The target is a YopT-type cysteine protease domain-containing protein from Bradyrhizobium, with this sequence: MNEVTDNESIYLVSLRFAAGGAHIIATSTSNGMTTLFDPNYGEFTVRSDQTGELFKSLADRYGNPNRHEISTVVTQRMT

We start from an antibody Fv, numbered sequentially along each chain: VH: QITLKESGPTLVKPTQTLTLTCTFSGFSPSTGLPIISWIRQPPGKALEWLALIFGSVHKLNNPSLKSRLTVTKDTSKNQVVLTMTNMDPVDTATYYCARLTGSGILDYWGQGTLVTVSS VL: DIQMTQSPSSLSTSVGDRVTITCRASQGIDYGVAWYQQKPGKAPKLLIYEASTLQSGVASRFSGSGSGTDFTFTISSLQPEDVATYFCQQIFGFPTTFGQGTKLEIK

Backbone model:
């Protein structure tokens, strides 16, 4: 959570779902804004304090909320 | 319609820097934005993932090769460039570029280019 | 790094036989395995991902199973065109890593 919104940070984020499967996105944060790159849905920029809501919105887009519950979030800082 | 193709030298001397270019086309909003990965395979050996890049700034190198690798993307072109420093005969391999999906799989591959490192 | 240990390293069998290849991960990776076929001089071709999902356009004789650390790839009835090397890949974490391969030959 906090680490992906660190200023001047770049992350690879893997969302793994309880029913199986994964979805990889990338984030970059600068000047209090976080940009999220989703290979399927494109690019989104939000205030960094709203990044959690954006992750939830993307998780909901990837399926039925009860069938696509996130089981694991893997983050990797990119340099 | 989706294609990837590797280009660059096929023979490199020890200590030289290798530069390879991946040219890709055919990706659209319906296929997803490309995450381009570089993978190599020494003759008769296992595949080794080298690096990936999203756009121009989202990139990750295999830590086993650390500072030897640089991957860049020309923001105005469908090209990704891999640079690998201090080549050694053990780096002789076929080098591939491939598309990594949001699911973590490599579904489209270039034909590969054999790079031989020899005096 | 997550290591993938693949077995056997080579296999020689007859057309029509059932073929089984295994991969073991050095840690739990949920369903995070893909399987590839590679013919000499060619790039790998994706067959199966997320342990058991068949890639579009891939013949139904290919299948996969497993979760956690132990994964199995199966060809239900070997065909002549299946002569190739087969690799597993863990797609759970980075760096993504591959098994050493299984060379499959026909007697």
């Amino acid at each position: 959570m906090n680490e992906v919104t660190d200023n001047e940070s770049i992350y690879l984020v893997s969302l793994r779902f309880a029913a199986g499967g994964a979805h990889i996105i990338a984030t970059s944060t600068s000047n209090g804004m976080t940009t999220l790159f989703d290979p399927n849905y494109g690019e989104f920029t939000v205030r960094s304090d709203q990044t959690g809501e954006l992750f939830k919105s993307l998780a909901d887009r990837y399926g039925n909320p009860n069938r696509h519950e996130i089981s694991t979030v893997v983050t990797q800082r990119m340099t | 319609q989706i294609t990837l193709k590797e280009s660059g030298p096929t023979l490199v001397k020890p200590t030289q820097t290798l530069t390879l270019t991946c040219t890709f086309s055919g990706f659209s909003p319906s296929t997803g934005l490309p995450i381009i990965s570089w993978i190599r395979q020494p003759p008769g050996k296992a595949l080794e993932w080298l690096a990936l890049i999203f756009g121009s700034v989202h990139k990750l190198n295999n830590p086993s090769l650390k500072s030897r690798l640089t991957v860049t993307k020309d923001t105005s072109k469908n090209q990704v460039v891999l640079t690998m420093t201090n080549m050694d005969p053990v780096d002789t391999a076929t080098y591939y570029c491939a598309r990594l999906t949001g699911s973590g799989i490599l579904d489209y591959w270039g034909q590969g280019t054999l790079v031989t490192v020899s005096s | 790094d997550i290591q993938m240990t693949q077995s056997p390293s080579s296999l020689s069998t007859s057309v029509g036989d059932r073929v089984t290849i295994t991969c073991r991960a050095s840690q739990g990776i949920d369903y995070g395995v893909a399987w590839y076929q590679q013919k000499p001089g060619k790039a790998p071709k994706l067959l199966i991902y997320e342990a058991s999902t068949l890639q579009s356009g891939v013949a139904s004789r290919f299948s996969g199973s497993g979760s956690g650390t132990d994964f199995t790839f199966t060809i239900s009835s070997l065909q002549p065109e299946d002569v190739a090397t087969y690799f597993c890949q863990q797609i759970f974490g980075f760096p993504t890593t591959f098994g050493q391969g299984t060379k499959l030959e026909i007697k």

Every structure and every effect on binding here comes from computation rather than experiment.

Our first variant makes three heavy-chain mutations: L33->I, H58->L and S103->D. L33 shares a backbone hydrogen bond with target P39, and S103 grazes target A22. H58, in CDR-H2, rests against target I10, A26, F37 and M78 and hydrogen-bonds to the T27 backbone. The variant ranks lower than the start. The pose shifts, both hydrogen bonds go, and L58 keeps only A26 and F37. Leucine may cover this patch less well than a flat, polar ring.

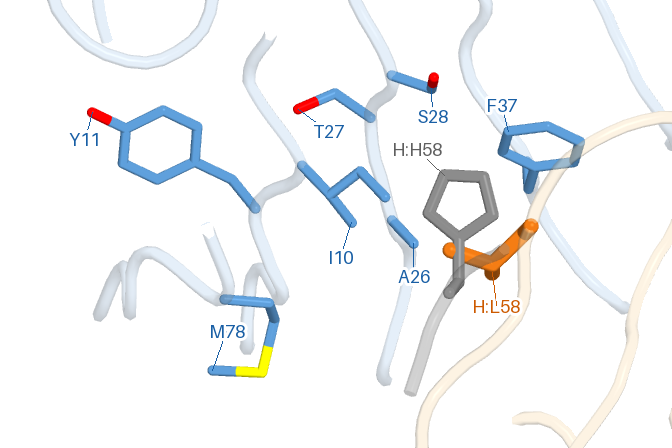
Heavy-chain H58->L, with the old side chain gray, the new one orange, and target residues including I10, A26, F37 and M78 blue. Each close-up shows one of several predicted models, with close polar atoms joined by dashes; a bond that most other predictions lack is treated as absent in the text.

Next come heavy-chain L33->I and F54->P, with light-chain E50->D. L33 bonds to target P39, F54 lies across target I25, A26, F37 and P39, and E50 forms a salt bridge with target R16. This ranks far worse. No reliable pose emerges, so we can only suspect that losing the aromatic ring and shortening the acid removes useful anchors.

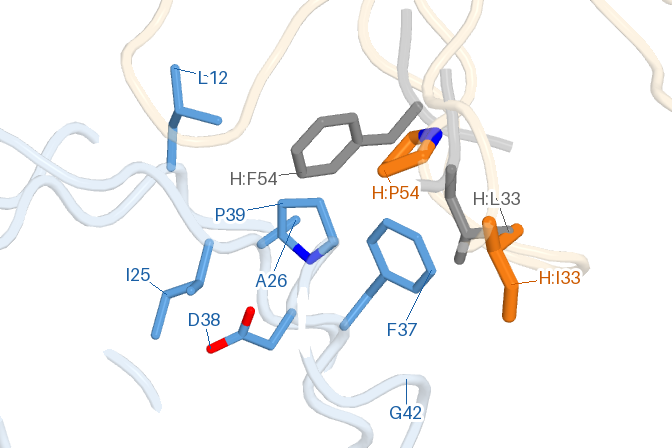
Heavy-chain F54->P and L33->I, near target I25, A26, F37 and P39.

Now take heavy-chain L33->V, at the same P39 contact, with I91->W and F94->I in light-chain CDR-L3. I91 brushes target R16, while F94 covers target L12 and I24. The set is predicted to destabilize the complex. W91 reaches I24, but I94 trades I24 for Q76 and V33 loses the backbone bond. Those losses apparently outweigh the gains.

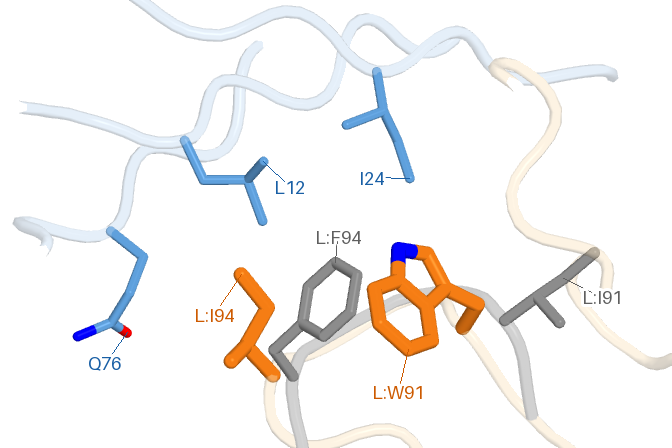
Light-chain F94->I and I91->W, with target L12, I24 and Q76.

The next variant combines heavy-chain I105->L with light-chain D30->L and F94->Y. I105 has no lasting target contact, D30 skims target R16 and T72, and F94 sits on L12 and I24. The ranking hardly moves, so the start remains our incumbent, the best design so far. Y94 keeps only L12, while hydrogen bonds come and go elsewhere, perhaps cancelling out.

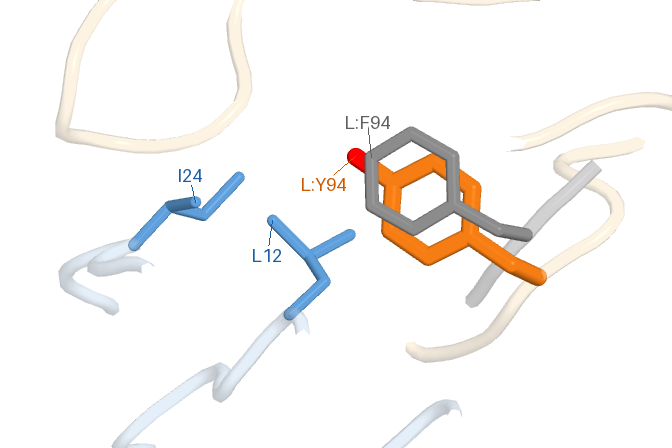
Light-chain F94->Y, beside target L12 and I24.

Consider heavy-chain G32->K and L33->I in CDR-H1, with G104->I in CDR-H3. G32 only just reaches target P39 and N40, L33 has its bond to P39, and G104 grazes target I24. This variant ranks higher and becomes the incumbent. K32 now lies along target N40, Y41 and G42, I33 meets F37 and G42, and both make backbone hydrogen bonds to P39. I104 and heavy-chain I35 close around target I24. The likely gain is that side chains cover surface the glycines left bare, though no single mutation can take the credit.

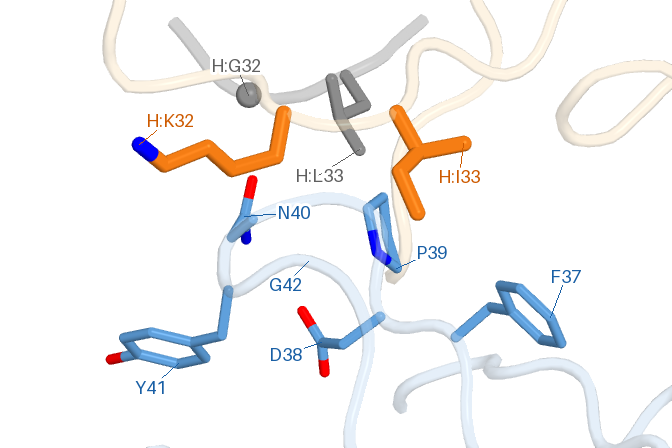
Heavy-chain G32->K and L33->I along target F37 to G42, with the old binder laid onto the new pose.

On that incumbent we try light-chain I91->N, where the isoleucine now has no consistent partner. It ranks about level and is not kept. N91 hydrogen-bonds to target R16, but such bonds may only repay the cost of taking polar groups out of water.

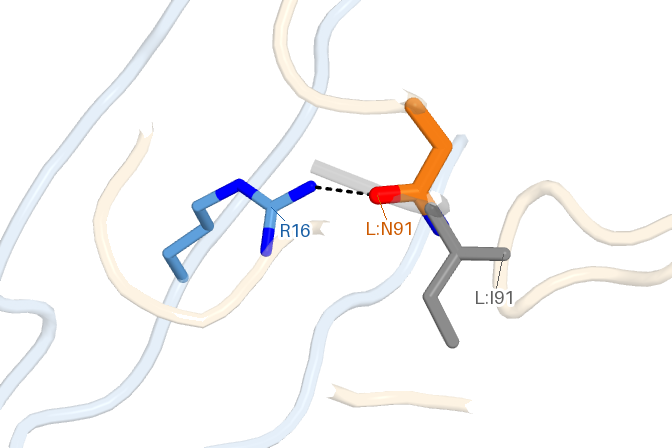
Light-chain I91->N, beside target R16.

Next are heavy-chain T31->I and H58->L, with light-chain F94->P. T31 brushes target P39, H58 covers target I10, A26, F37 and M78, and F94 covers L12 and I24. Together they rank worse. L58 lets go of F37, P94 lets go of I24, and both CDR-H1 backbone bonds to P39 disappear. Removing two rings plausibly changes how the whole antibody sits.

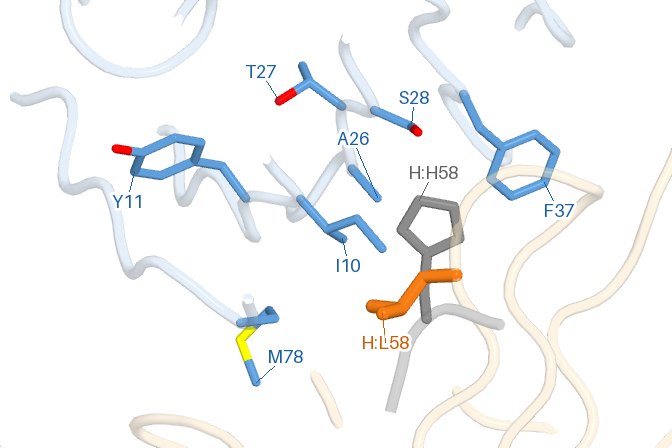
Heavy-chain H58->L, among target I10, A26, F37 and M78.

A related variant has heavy-chain S30->G and H58->L, with light-chain F94->Y. S30 lightly touches target P39 and N40, and the two rings start with the contacts we just saw. The prediction is a less stable complex. The antibody shifts, putting L58 on target A26 and S28 and Y94 on M78, while heavy-chain K32 loses P39, Y41 and G42. Again, the original rings may help hold the pose.

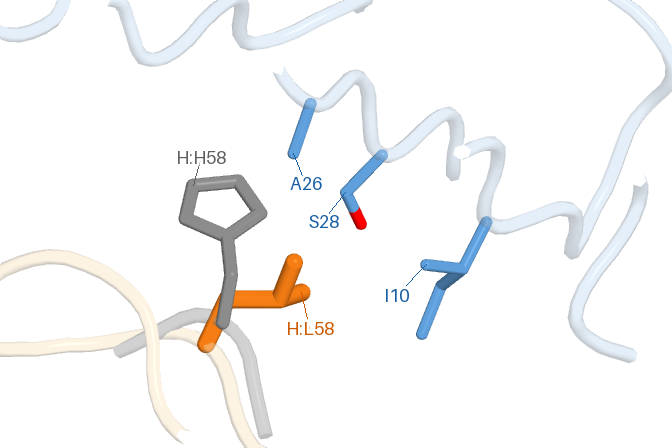
Heavy-chain H58->L near target I10, A26 and S28, with the old binder laid onto the new pose.

What about heavy-chain S56->D alone? This CDR-H2 serine makes no persistent contact with the target. The mutation is predicted to stabilize the complex, and we carry it forward. Yet the aspartate has no persistent contact either. Elsewhere, heavy-chain L60 gains target Q76 and M78 and light-chain Y31 gains G20, while some packing on A26 and I24 is lost. The effect could involve loop shape or charge, but the contacts do not settle it.

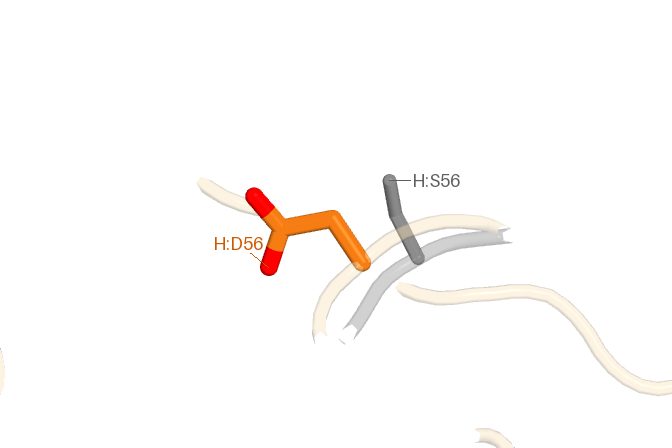
Heavy-chain S56->D, with no target residue close enough to be drawn.

Now we combine heavy-chain H58->E with light-chain I91->A and F92->L. H58 touches target I10, F37 and M78, I91 has a backbone hydrogen bond with target R16, and F92 leans on R16 and V74. The variant ranks far below the incumbent. E58 contacts only A26 and F37, A91 disengages, L92 loses V74, and the salt bridge from light-chain E50 to R16 breaks. A charge probably suits the greasy patch poorly, and smaller side chains may leave R16 unsupported.

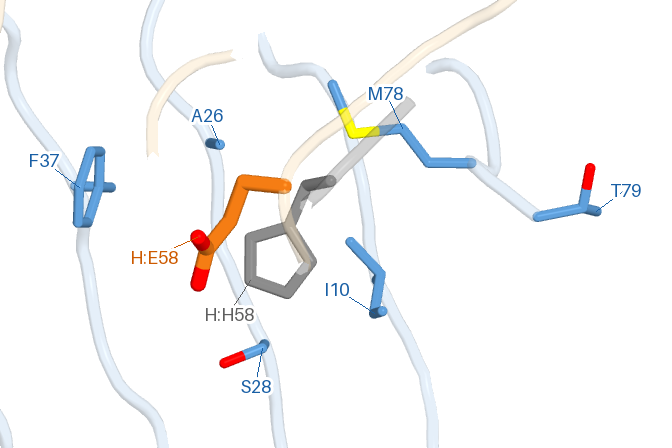
Heavy-chain H58->E, with target I10, A26, F37 and M78.

Then come heavy-chain I35->A and G102->R, with light-chain Y31->T. I35 presses on target I24, G102 pairs with the I24 backbone, and Y31 touches target G20. Here the ranking drops sharply, and there is no trustworthy pose to inspect. One guess is that arginine cannot fit where glycine brings two backbones together.

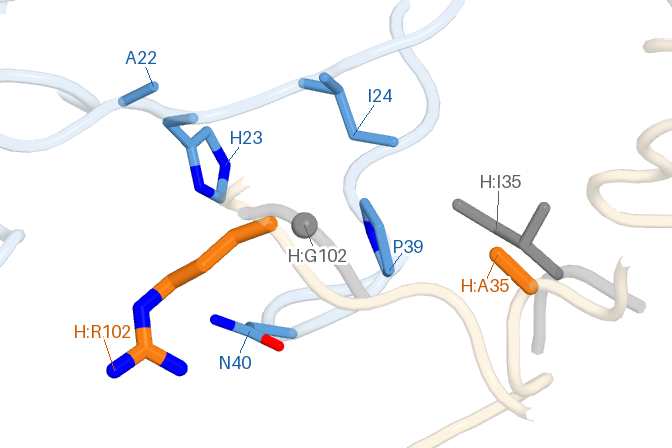
Heavy-chain G102->R and I35->A, near target A22, H23, I24 and P39.

Our next variant carries heavy-chain T31->I and T101->N, with light-chain V33->L. T31 skims target N40 to G42, T101 skims target I24, and V33 has no regular contact. It ranks better, and all three join the incumbent. The new residues themselves still touch little or nothing. However, heavy-chain G102 gains a backbone hydrogen bond to target H23, and I104 spreads onto A22 and H23, although some contacts elsewhere fade. That suggests a better-seated CDR-H3.

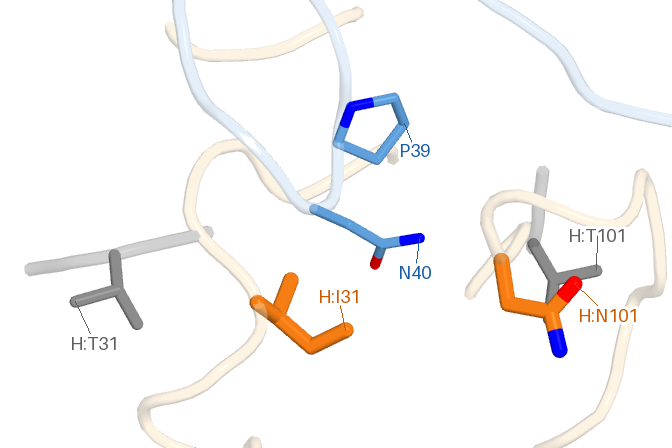
Heavy-chain T31->I and T101->N with target P39 and N40, the old binder laid onto the new pose.

Take heavy-chain K32->Y and K59->S, with light-chain I91->L. K32 runs along target P39 to G42, while K59 and I91 make backbone hydrogen bonds with target T79 and R16, respectively. Predicted stability is essentially unchanged, so the incumbent stays. Y32 keeps only N40, but S59 adds a bond to T79, which may compensate. The backbone bonds to T79 and R16 survive both swaps.

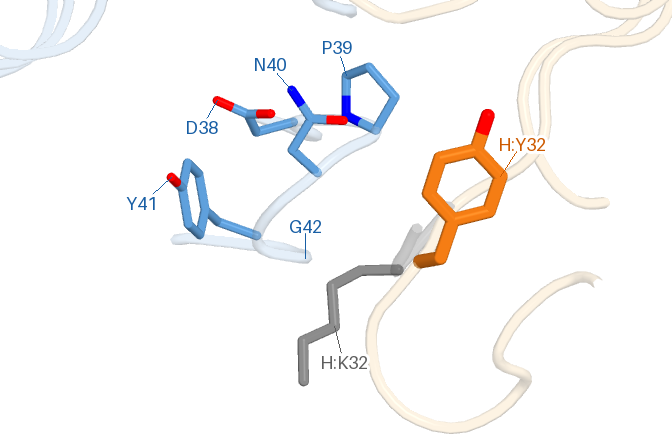
Heavy-chain K32->Y, beside target D38 to G42.

Heavy-chain S30->G now appears alone, removing a side chain that just grazes target N40. It ranks about the same and is not adopted. Glycine stays at the fringe of P39 and N40, so the serine hydroxyl seems to contribute little.

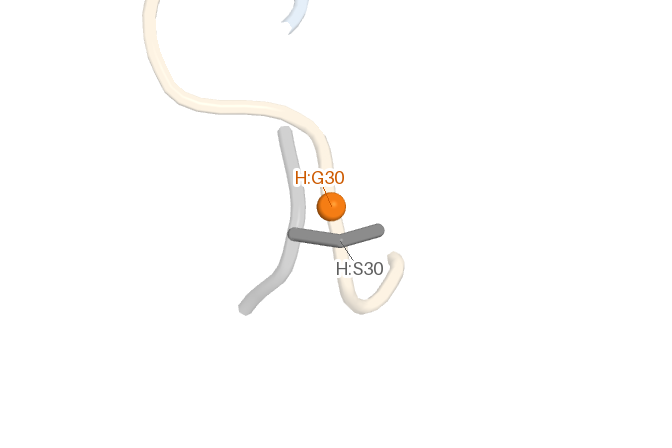
Heavy-chain S30->G, with no target residue near enough to show.

Heavy-chain S30->T instead adds a methyl group at that same glancing contact. The ranking holds steady, as does the incumbent. Threonine also merely brushes target P39 and N40, consistent with a tolerant edge position.

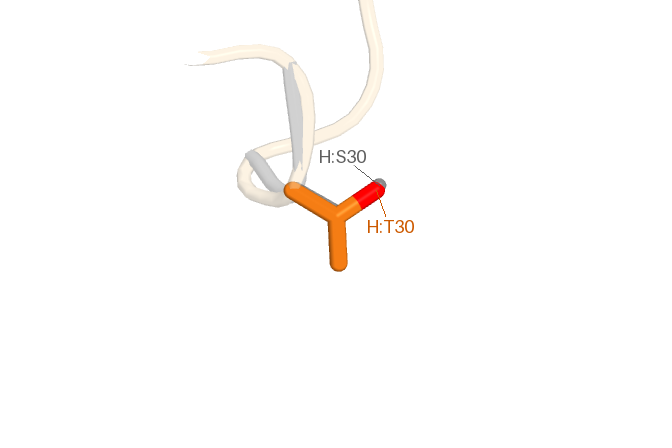
Heavy-chain S30->T, with no target residue within drawing distance.

Now we isolate light-chain F94->Y, adding a hydroxyl to the ring on target L12 and I24. This is predicted to destabilize the complex greatly. The pose moves, Y94 ends up on target M78, and heavy-chain F54 loses L12 and I25. The hydroxyl may be hard to accommodate on this nonpolar surface. But the same mutation was part of a neutral variant of the starting design, so its cost seems to depend on the surrounding sequence.

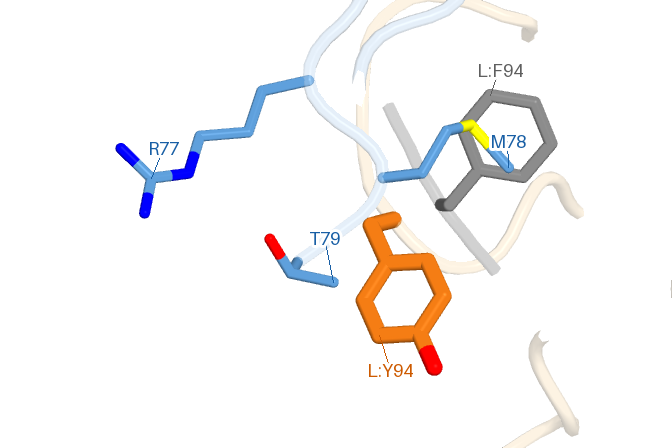
Light-chain F94->Y near target R77, M78 and T79, with the old binder laid onto the new pose.

Consider heavy-chain F54->L and I104->T, with light-chain F92->Y. F54 spans target L12, I25, A26, F37 and P39, I104 covers target A22 to I24, and F92 meets target R16, T72 and V74. This variant ranks much lower. L54 retains only F37, T104 retains only I24, and Y92 loses T72. Reduced hydrophobic coverage is the likely cause, though we cannot divide the blame.

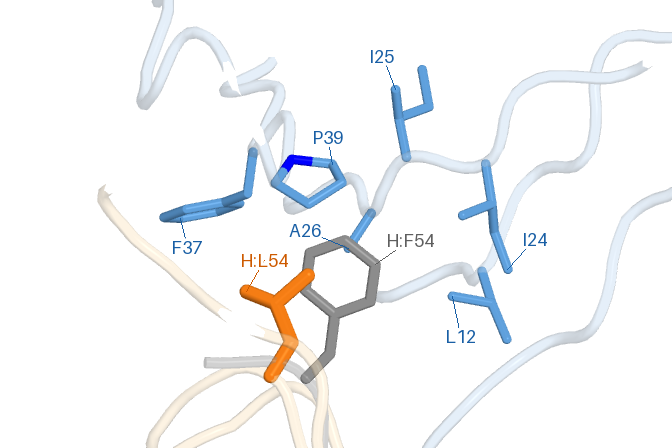
Heavy-chain F54->L, among target L12, I25, A26, F37 and P39.

The best design therefore carries heavy-chain T31->I, G32->K, L33->I, S56->D, T101->N and G104->I, plus light-chain V33->L. It ranks far higher than the start, and its interface is predicted with moderate confidence.

Here is its sequence: VH: QITLKESGPTLVKPTQTLTLTCTFSGFSPSIKIPIISWIRQPPGKALEWLALIFGDVHKLNNPSLKSRLTVTKDTSKNQVVLTMTNMDPVDTATYYCARLNGSIILDYWGQGTLVTVSS VL: DIQMTQSPSSLSTSVGDRVTITCRASQGIDYGLAWYQQKPGKAPKLLIYEASTLQSGVASRFSGSGSGTDFTFTISSLQPEDVATYFCQQIFGFPTTFGQGTKLEIK

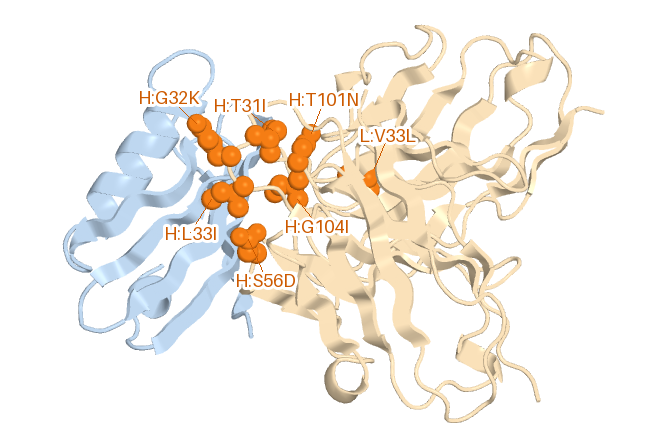
The whole final complex, with the target pale blue, the binder pale orange, and side chains that differ from the start as orange spheres.

So what does this target want? The predictions favor broad hydrophobic cover of its strands: phenylalanine at heavy-chain 54 over target I25, A26 and F37, histidine at heavy-chain 58 beside I10 and M78, isoleucine at heavy-chain 104 on A22 to I24, and phenylalanine at light-chain 94 on L12 and I24. Around that core they favor backbone hydrogen bonds, from heavy-chain K32 and I33 to target P39 and from a small heavy-chain G102 to target I24. Target R16 is met by an acid and a ring, light-chain E50 and F92. Aspartate at heavy-chain 56 helps without a direct contact, while heavy-chain 30 tolerates the small residues tried.

The predictions argue against shrinking the contact rings, putting leucine or glutamate at heavy-chain 58, or crowding heavy-chain 102, although that evidence comes from combined mutations. The clearest single warning, in the final design, is against tyrosine at light-chain 94.